# Substitutions in a nanobody against a DUF5678 protein

The target is a DUF5678 domain-containing protein from a Gemmatimonadota bacterium. Its site combines several helices with neighboring strands and loops.

Target sequence: MDKDYVKEVIEGLGGAKVLMDEMDEYHEIVARMRKERPSLVERHPDKWVAMGQKGVLAIGDSMDEVLREVESQGLHGTDVVMDFLDTDPPLLIL

Starting nanobody (VHH) sequence: QVQLQESGGGLVQAGGSLRLSCAASGSYFSFYPMGWYRQAPGKQREFVAISMFRGTAYAGSVKGRFTISRDNAKNTVYLQMNSLEPEDTAVYYCNVDHLGVDYWGQGTQVTVSA

In silico complex, binder last:
Amino acid sequence: MDKDYVKEVIEGLGGAKVLMDEMDEYHEIVARMRKERPSLVERHPDKWVAMGQKGVLAIGDSMDEVLREVESQGLHGTDVVMDFLDTDPPLLIL
Amino acid sequence: QVQLQESGGGLVQAGGSLRLSCAASGSYFSFYPMGWYRQAPGKQREFVAISMFRGTAYAGSVKGRFTISRDNAKNTVYLQMNSLEPEDTAVYYCNVDHLGVDYWGQGTQVTVSA
């Protein structure tokens, strides 16, 4: 199910503005992560990264460490996208 | 690699209730879109419900009867299904959008008898 179909169904249902705003924010952060990931893997192999709307917020050895650093900046885990900078390529790189 | 495991399907009489669960592993999912879709025999897979941090949305046919919720500490999304009708009979699939890629569970059968 592609994301454009889901968005069109949700928009047709009405009353889902909070969800739609959250989805737009999520997709913006994901797009930034995809663009920056190759450089991040090269510079920080096998580290966890948290990405927010303004860029990289934290890099560390575990999800818990990275989340704690995000929280120390006055943000929440719900404000970020997290990924492991795996030096092995994922099966689907699209 | 994201993995999804659905549970909670089964056979129930019309008017009854079921609760589906979907546990996700492989990453931190607190902000990721997660949801439920269903597919009846001979029909296209259709949207049922979706949840993010605060936002939720439902298909019109289930609104008021189904409730999606999530427990981010457990990376689990739930679908509480009340007032079930025979037309709710389908395989229900959990979905997560992980970094722009959709992942799907194997599905759990829900059968509602008259």

Residues are numbered sequentially along each chain, not by an antibody scheme. All structures, and all verdicts on whether binding rises, falls or holds, are computed rather than measured. Each mutant is built on and compared with the current lead, initially the starting nanobody.

## Y28E

Binder Tyr28, in CDR1, rests against target Leu67, Gly77 and Met82. What happens when it becomes glutamate?

The substitution is predicted to be deleterious and is dropped. The pose shifts: Glu28 meets target Met63, while binder Phe31 takes over the tyrosine's partners. A charge probably suits this hydrophobic patch poorly.

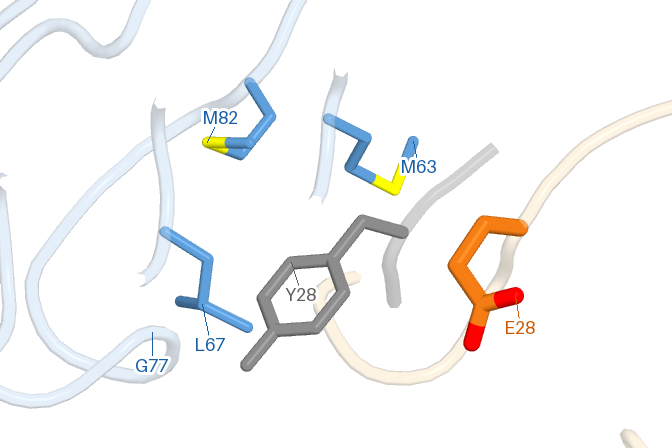
Y28E, with the old side chain gray, the new one orange, and target Met63, Leu67, Gly77 and Met82 blue. Only one of the repeated predictions is pictured each time, with dashes for its possible hydrogen bonds; the text counts only contacts that most of the models share.

## A57I

In CDR2, binder Ala57 lies against target Ile10. How does isoleucine fare here?

It is predicted to be strongly deleterious, so alanine stays. No reliable pose emerges, leaving no contacts to interpret, but the added bulk may crowd the interface.

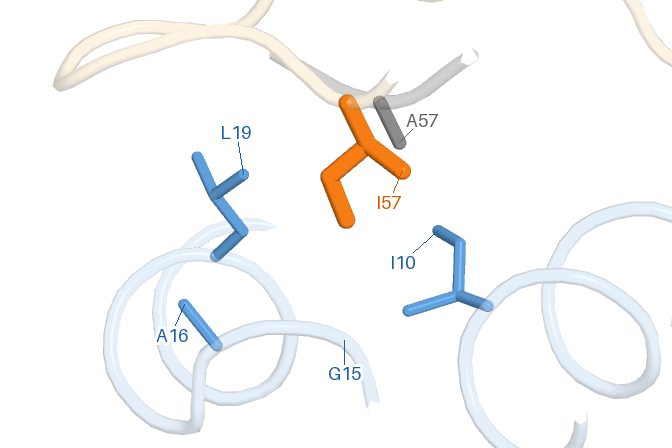
A57I with target Ile10, Gly15, Ala16 and Leu19.

## Y32N

Binder Tyr32, in CDR1, contacts target Tyr26 and hydrogen-bonds to the backbone of target Met82. What does asparagine do in its place?

Y32N is predicted to be beneficial, and this mutant becomes the current lead. Asn32 touches and hydrogen-bonds to target Tyr26, which also gains a bond from binder Asp97. Binder Ser30 meets target Thr78, although binder Arg54 loses its salt bridge to target Glu22. The smaller residue may let the loops settle around the target's ring.

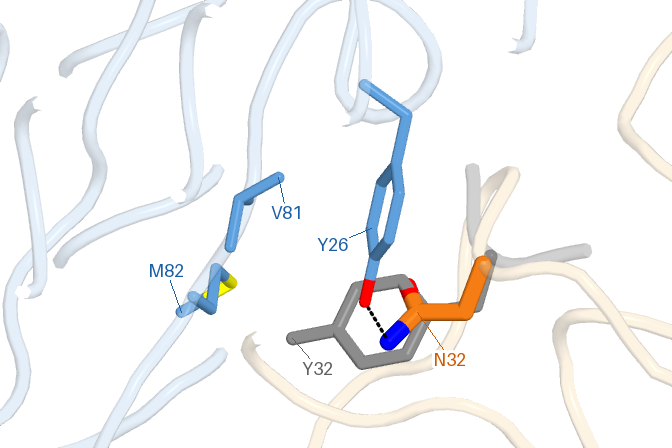
Y32N with target Tyr26, Val81 and Met82.

## F31N

The ring of binder Phe31, in CDR1, touches target Glu25, Tyr26 and Val81. What follows from exchanging it for asparagine?

The exchange is predicted to be neutral and is not kept. Asn31 hydrogen-bonds to the target backbone at Thr78 and Val80, perhaps offsetting the lost packing.

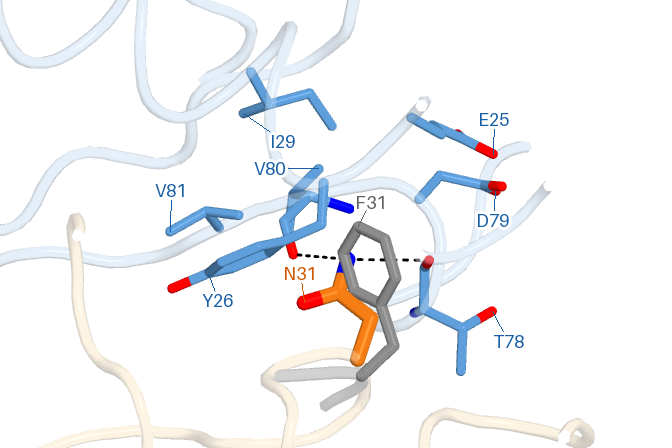
F31N with target Glu25, Tyr26, Thr78, Val80 and Val81.

## Y28T

Binder Tyr28 still sits on target Leu67, Gly77 and Met82. How does threonine compare?

Threonine is predicted to be neutral, and the current lead stands. Of those partners Thr28 retains only Leu67, but binder Phe31 gains target Glu22 and Ile29, which may compensate.

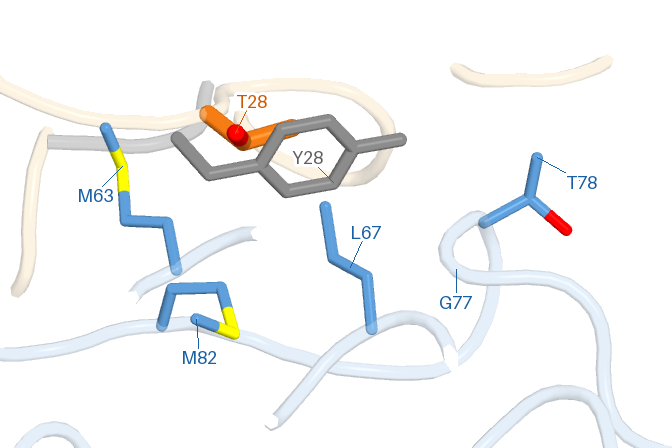
Y28T with target Leu67, Gly77 and Met82.

## M52N

Binder Met52, in CDR2, lies among target Leu19, Glu22, Met23 and Tyr26. What is the effect of asparagine?

This substitution is predicted to be strongly deleterious and is discarded. The mutant has no dependable pose. A short polar amide probably cannot replace methionine's flexible, nonpolar reach along this helix.

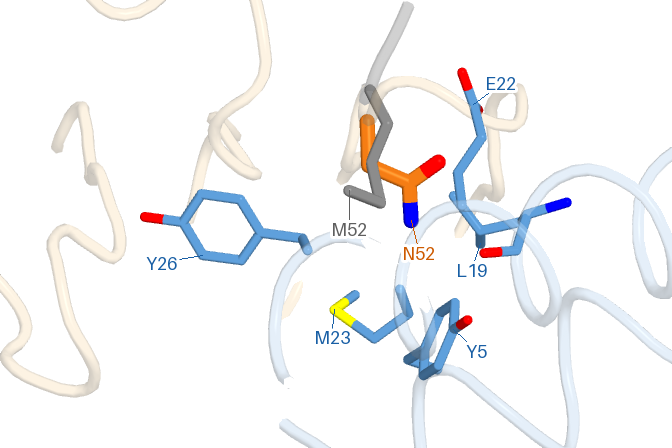
M52N laid onto the earlier design's pose, with target Leu19, Glu22, Met23 and Tyr26.

## T56S

Binder Thr56, in CDR2, only grazes target Leu19. What changes with serine?

Serine is predicted to be neutral, and threonine remains. Ser56 brushes target Ala16 and Leu19, so the missing methyl group probably contributed little. Binder Asp97 gains a salt bridge to target Lys3 without evident benefit.

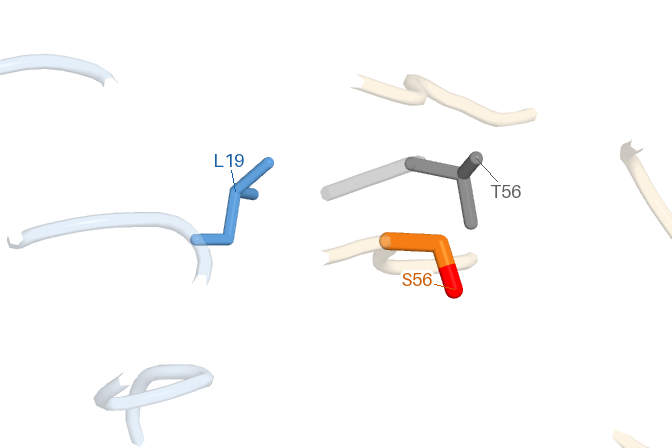
T56S with target Leu19.

## F31Y

Binder Phe31 contacts target Glu25, Tyr26 and Val81. What comes of adding a hydroxyl to make tyrosine?

The addition is predicted to be neutral and is not carried forward. Tyr31 hydrogen-bonds to target Glu25 and also lies against target Tyr26, Ile29, Thr78 and Asp79. The bond may merely repay the cost of taking polar groups out of water.

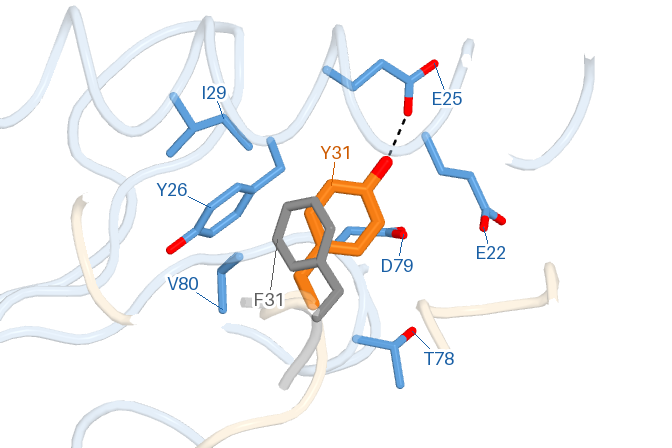
F31Y with target Glu25, Tyr26, Ile29, Thr78 and Asp79.

## D97E

In CDR3, binder Asp97 engages target Tyr26 through packing, a backbone hydrogen bond and a side-chain one. How does the longer glutamate behave?

It is predicted to be neutral, leaving aspartate in place. Glu97 keeps the packing and backbone bond, while its side chain bonds to target His27 instead, apparently an even trade.

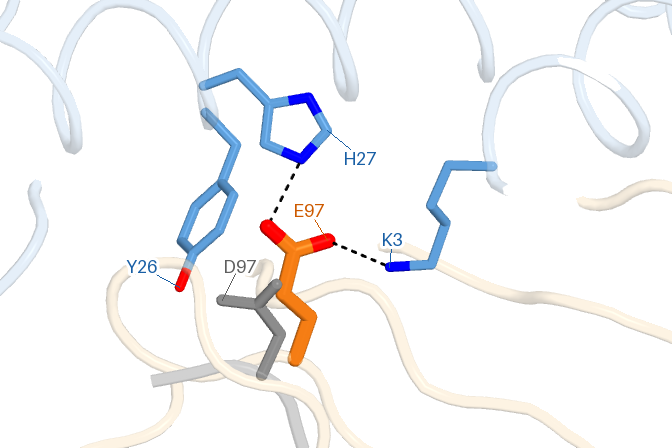
D97E with target Lys3, Tyr26 and His27.

## F53P

Binder Phe53, in CDR2, leans on target Thr78 and makes a backbone hydrogen bond to target Glu22. What does proline do here?

Proline is predicted to be beneficial and joins Y32N in the current lead. Pro53 only skims those target residues. Binder Phe31 gains target Glu22 and Ile29, while binder Asn32 and Met52 lose target Tyr26. These contacts do not readily explain the gain; proline may stiffen the loop in a suitable shape.

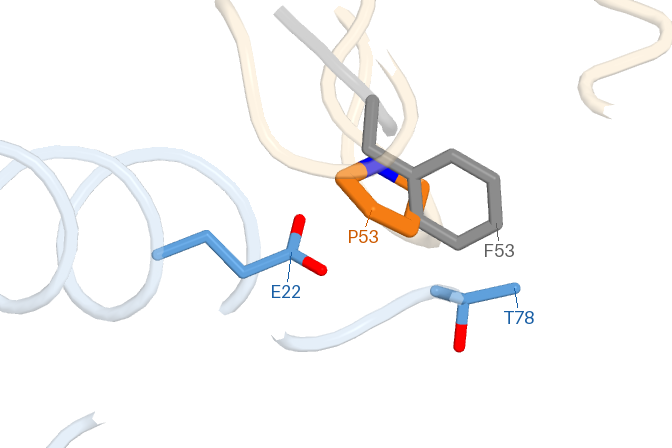
F53P with target Glu22 and Thr78.

## Y58W

Binder Tyr58, in CDR2, has no consistent contact with the target. What happens with tryptophan?

The larger ring is predicted to be neutral and is not adopted. Trp58 scarcely reaches target Leu13, probably too lightly to matter.

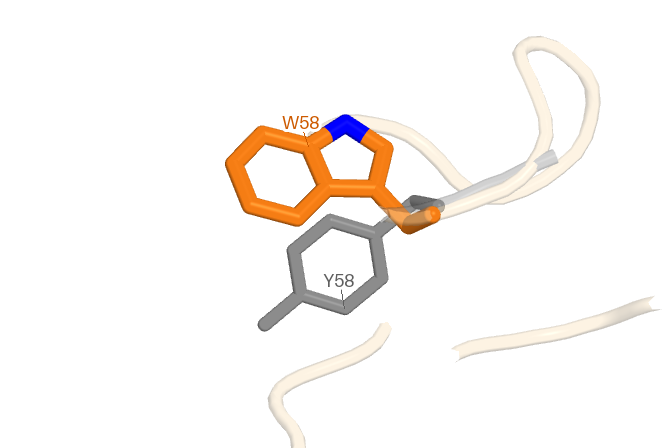
Y58W, with no target residue close enough to draw.

## Y58H

What if the same binder Tyr58, still without a steady partner, becomes histidine?

This too is predicted to be neutral, so tyrosine stays. His58 makes only glancing contact with target Leu13, suggesting a tolerant position at the interface's edge.

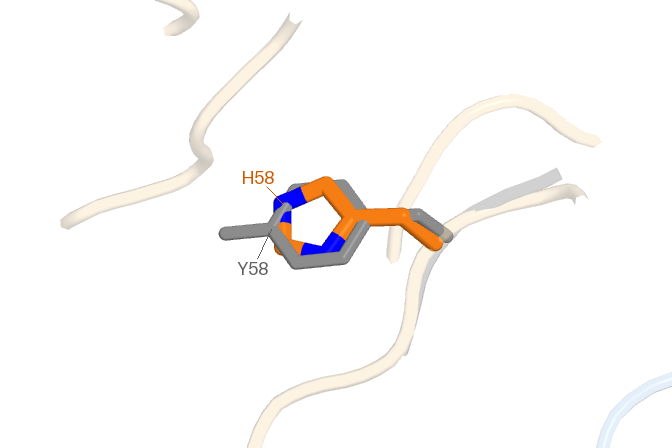
Y58H, with no target residue near enough to show.

## A57Y

In the current lead, binder Ala57 just brushes target Leu19. How does tyrosine fare?

A57Y is predicted to be deleterious and is rejected. Yet Tyr57 contacts target Ile10, Gly15, Val18 and Leu19 and hydrogen-bonds to target Glu22. Meanwhile, binder Ser30 loses its bond to the backbone of target Gly77, and binder Phe31 loses target Glu22. Accommodating the ring may disturb the fit of CDR1.

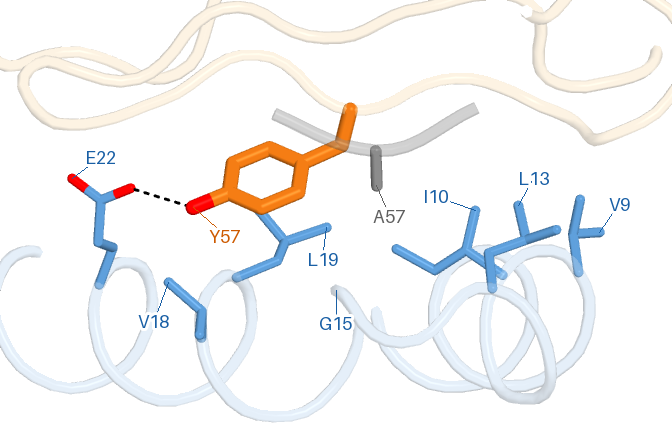
A57Y with target Ile10, Gly15, Val18, Leu19 and Glu22.

## G26S

Binder Gly26, in CDR1, lightly touches target Trp48. What results from giving it a serine side chain?

The change is predicted to be deleterious, and glycine is retained. Ser26 has the same faint contact, and hydrogen bonds are gained elsewhere, so contacts do not explain the result. The loop may need glycine's backbone freedom.

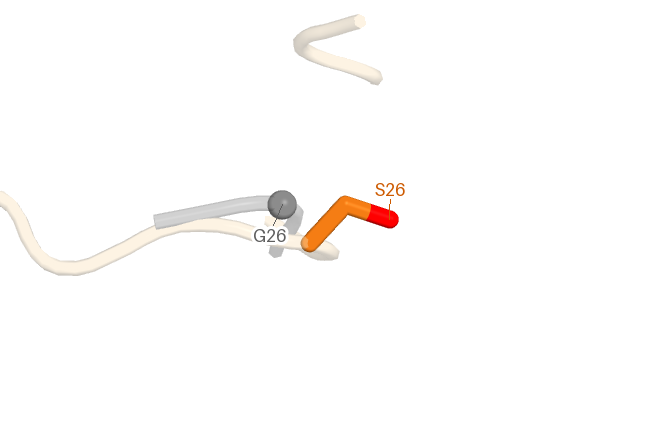
G26S, with no target residue close enough to draw.

## Y28N

Binder Tyr28 now lies against target Met63, Leu67 and Met82 and hydrogen-bonds to target Asp64. How does asparagine compare?

Asparagine is predicted to be strongly deleterious and is set aside. Asn28 keeps the hydrophobic neighbors but lacks the bond, and binder Ser30 loses target Gly77 and Thr78. This patch probably prefers some nonpolar surface, which tyrosine and threonine offer more readily than asparagine or glutamate, though these mutants came from different leads.

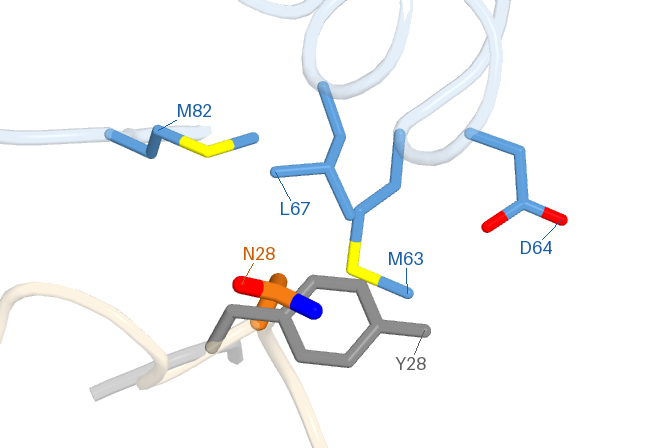
Y28N with target Met63, Asp64, Leu67 and Met82.

## A57T

Binder Ala57 remains in faint contact with target Leu19. What does threonine do?

It is predicted to be neutral, and the current lead is unchanged. Thr57 rests on target Val9 and Leu19. It may be small enough to fit where isoleucine and tyrosine are hard to accommodate.

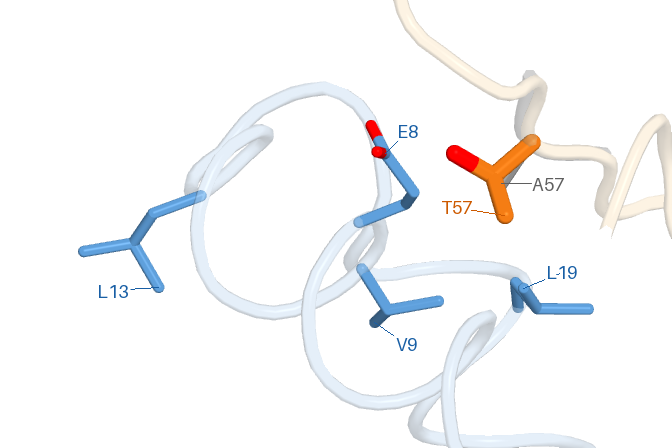
A57T with target Glu8, Val9, Leu13 and Leu19.

## The resulting design and what the target wants

The best design carries Y32N and F53P. It is predicted to bind far better than the starting nanobody, with a confidently modelled interface.

Final sequence: QVQLQESGGGLVQAGGSLRLSCAASGSYFSFNPMGWYRQAPGKQREFVAISMPRGTAYAGSVKGRFTISRDNAKNTVYLQMNSLEPEDTAVYYCNVDHLGVDYWGQGTQVTVSA

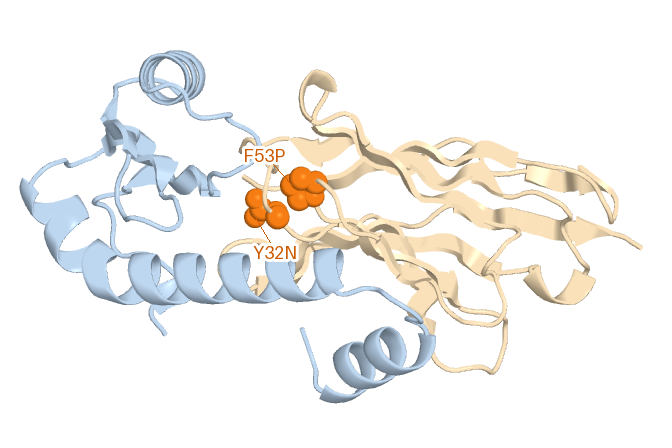
The final complex, with the target pale blue, the binder pale orange, and the Y32N and F53P side chains as orange spheres.

The predictions favor a binder that covers the target's helical face from Leu19 to Met33 with nonpolar side chains, here binder Phe31, Pro33, Ile50, Met52 and Leu99. Polar contacts frame this packing: binder Arg54 forms salt bridges with target Glu22 and Asp79, binder Asp97 bonds to target Tyr26, and binder Ser30 bonds to the target backbone at Gly77 and Val80. Binder Tyr28 covers a separate patch at target Met63, Leu67 and Met82.

On the binder, the predictions prefer asparagine at 32 and proline at 53 to the original aromatic residues, along with glycine at 26 and a small residue at 57. Positions 31, 56, 58 and 97 tolerate the substitutions tried. The predictions argue against asparagine at 52, glutamate or asparagine at 28, and bulk at 57, even when that bulk adds contacts.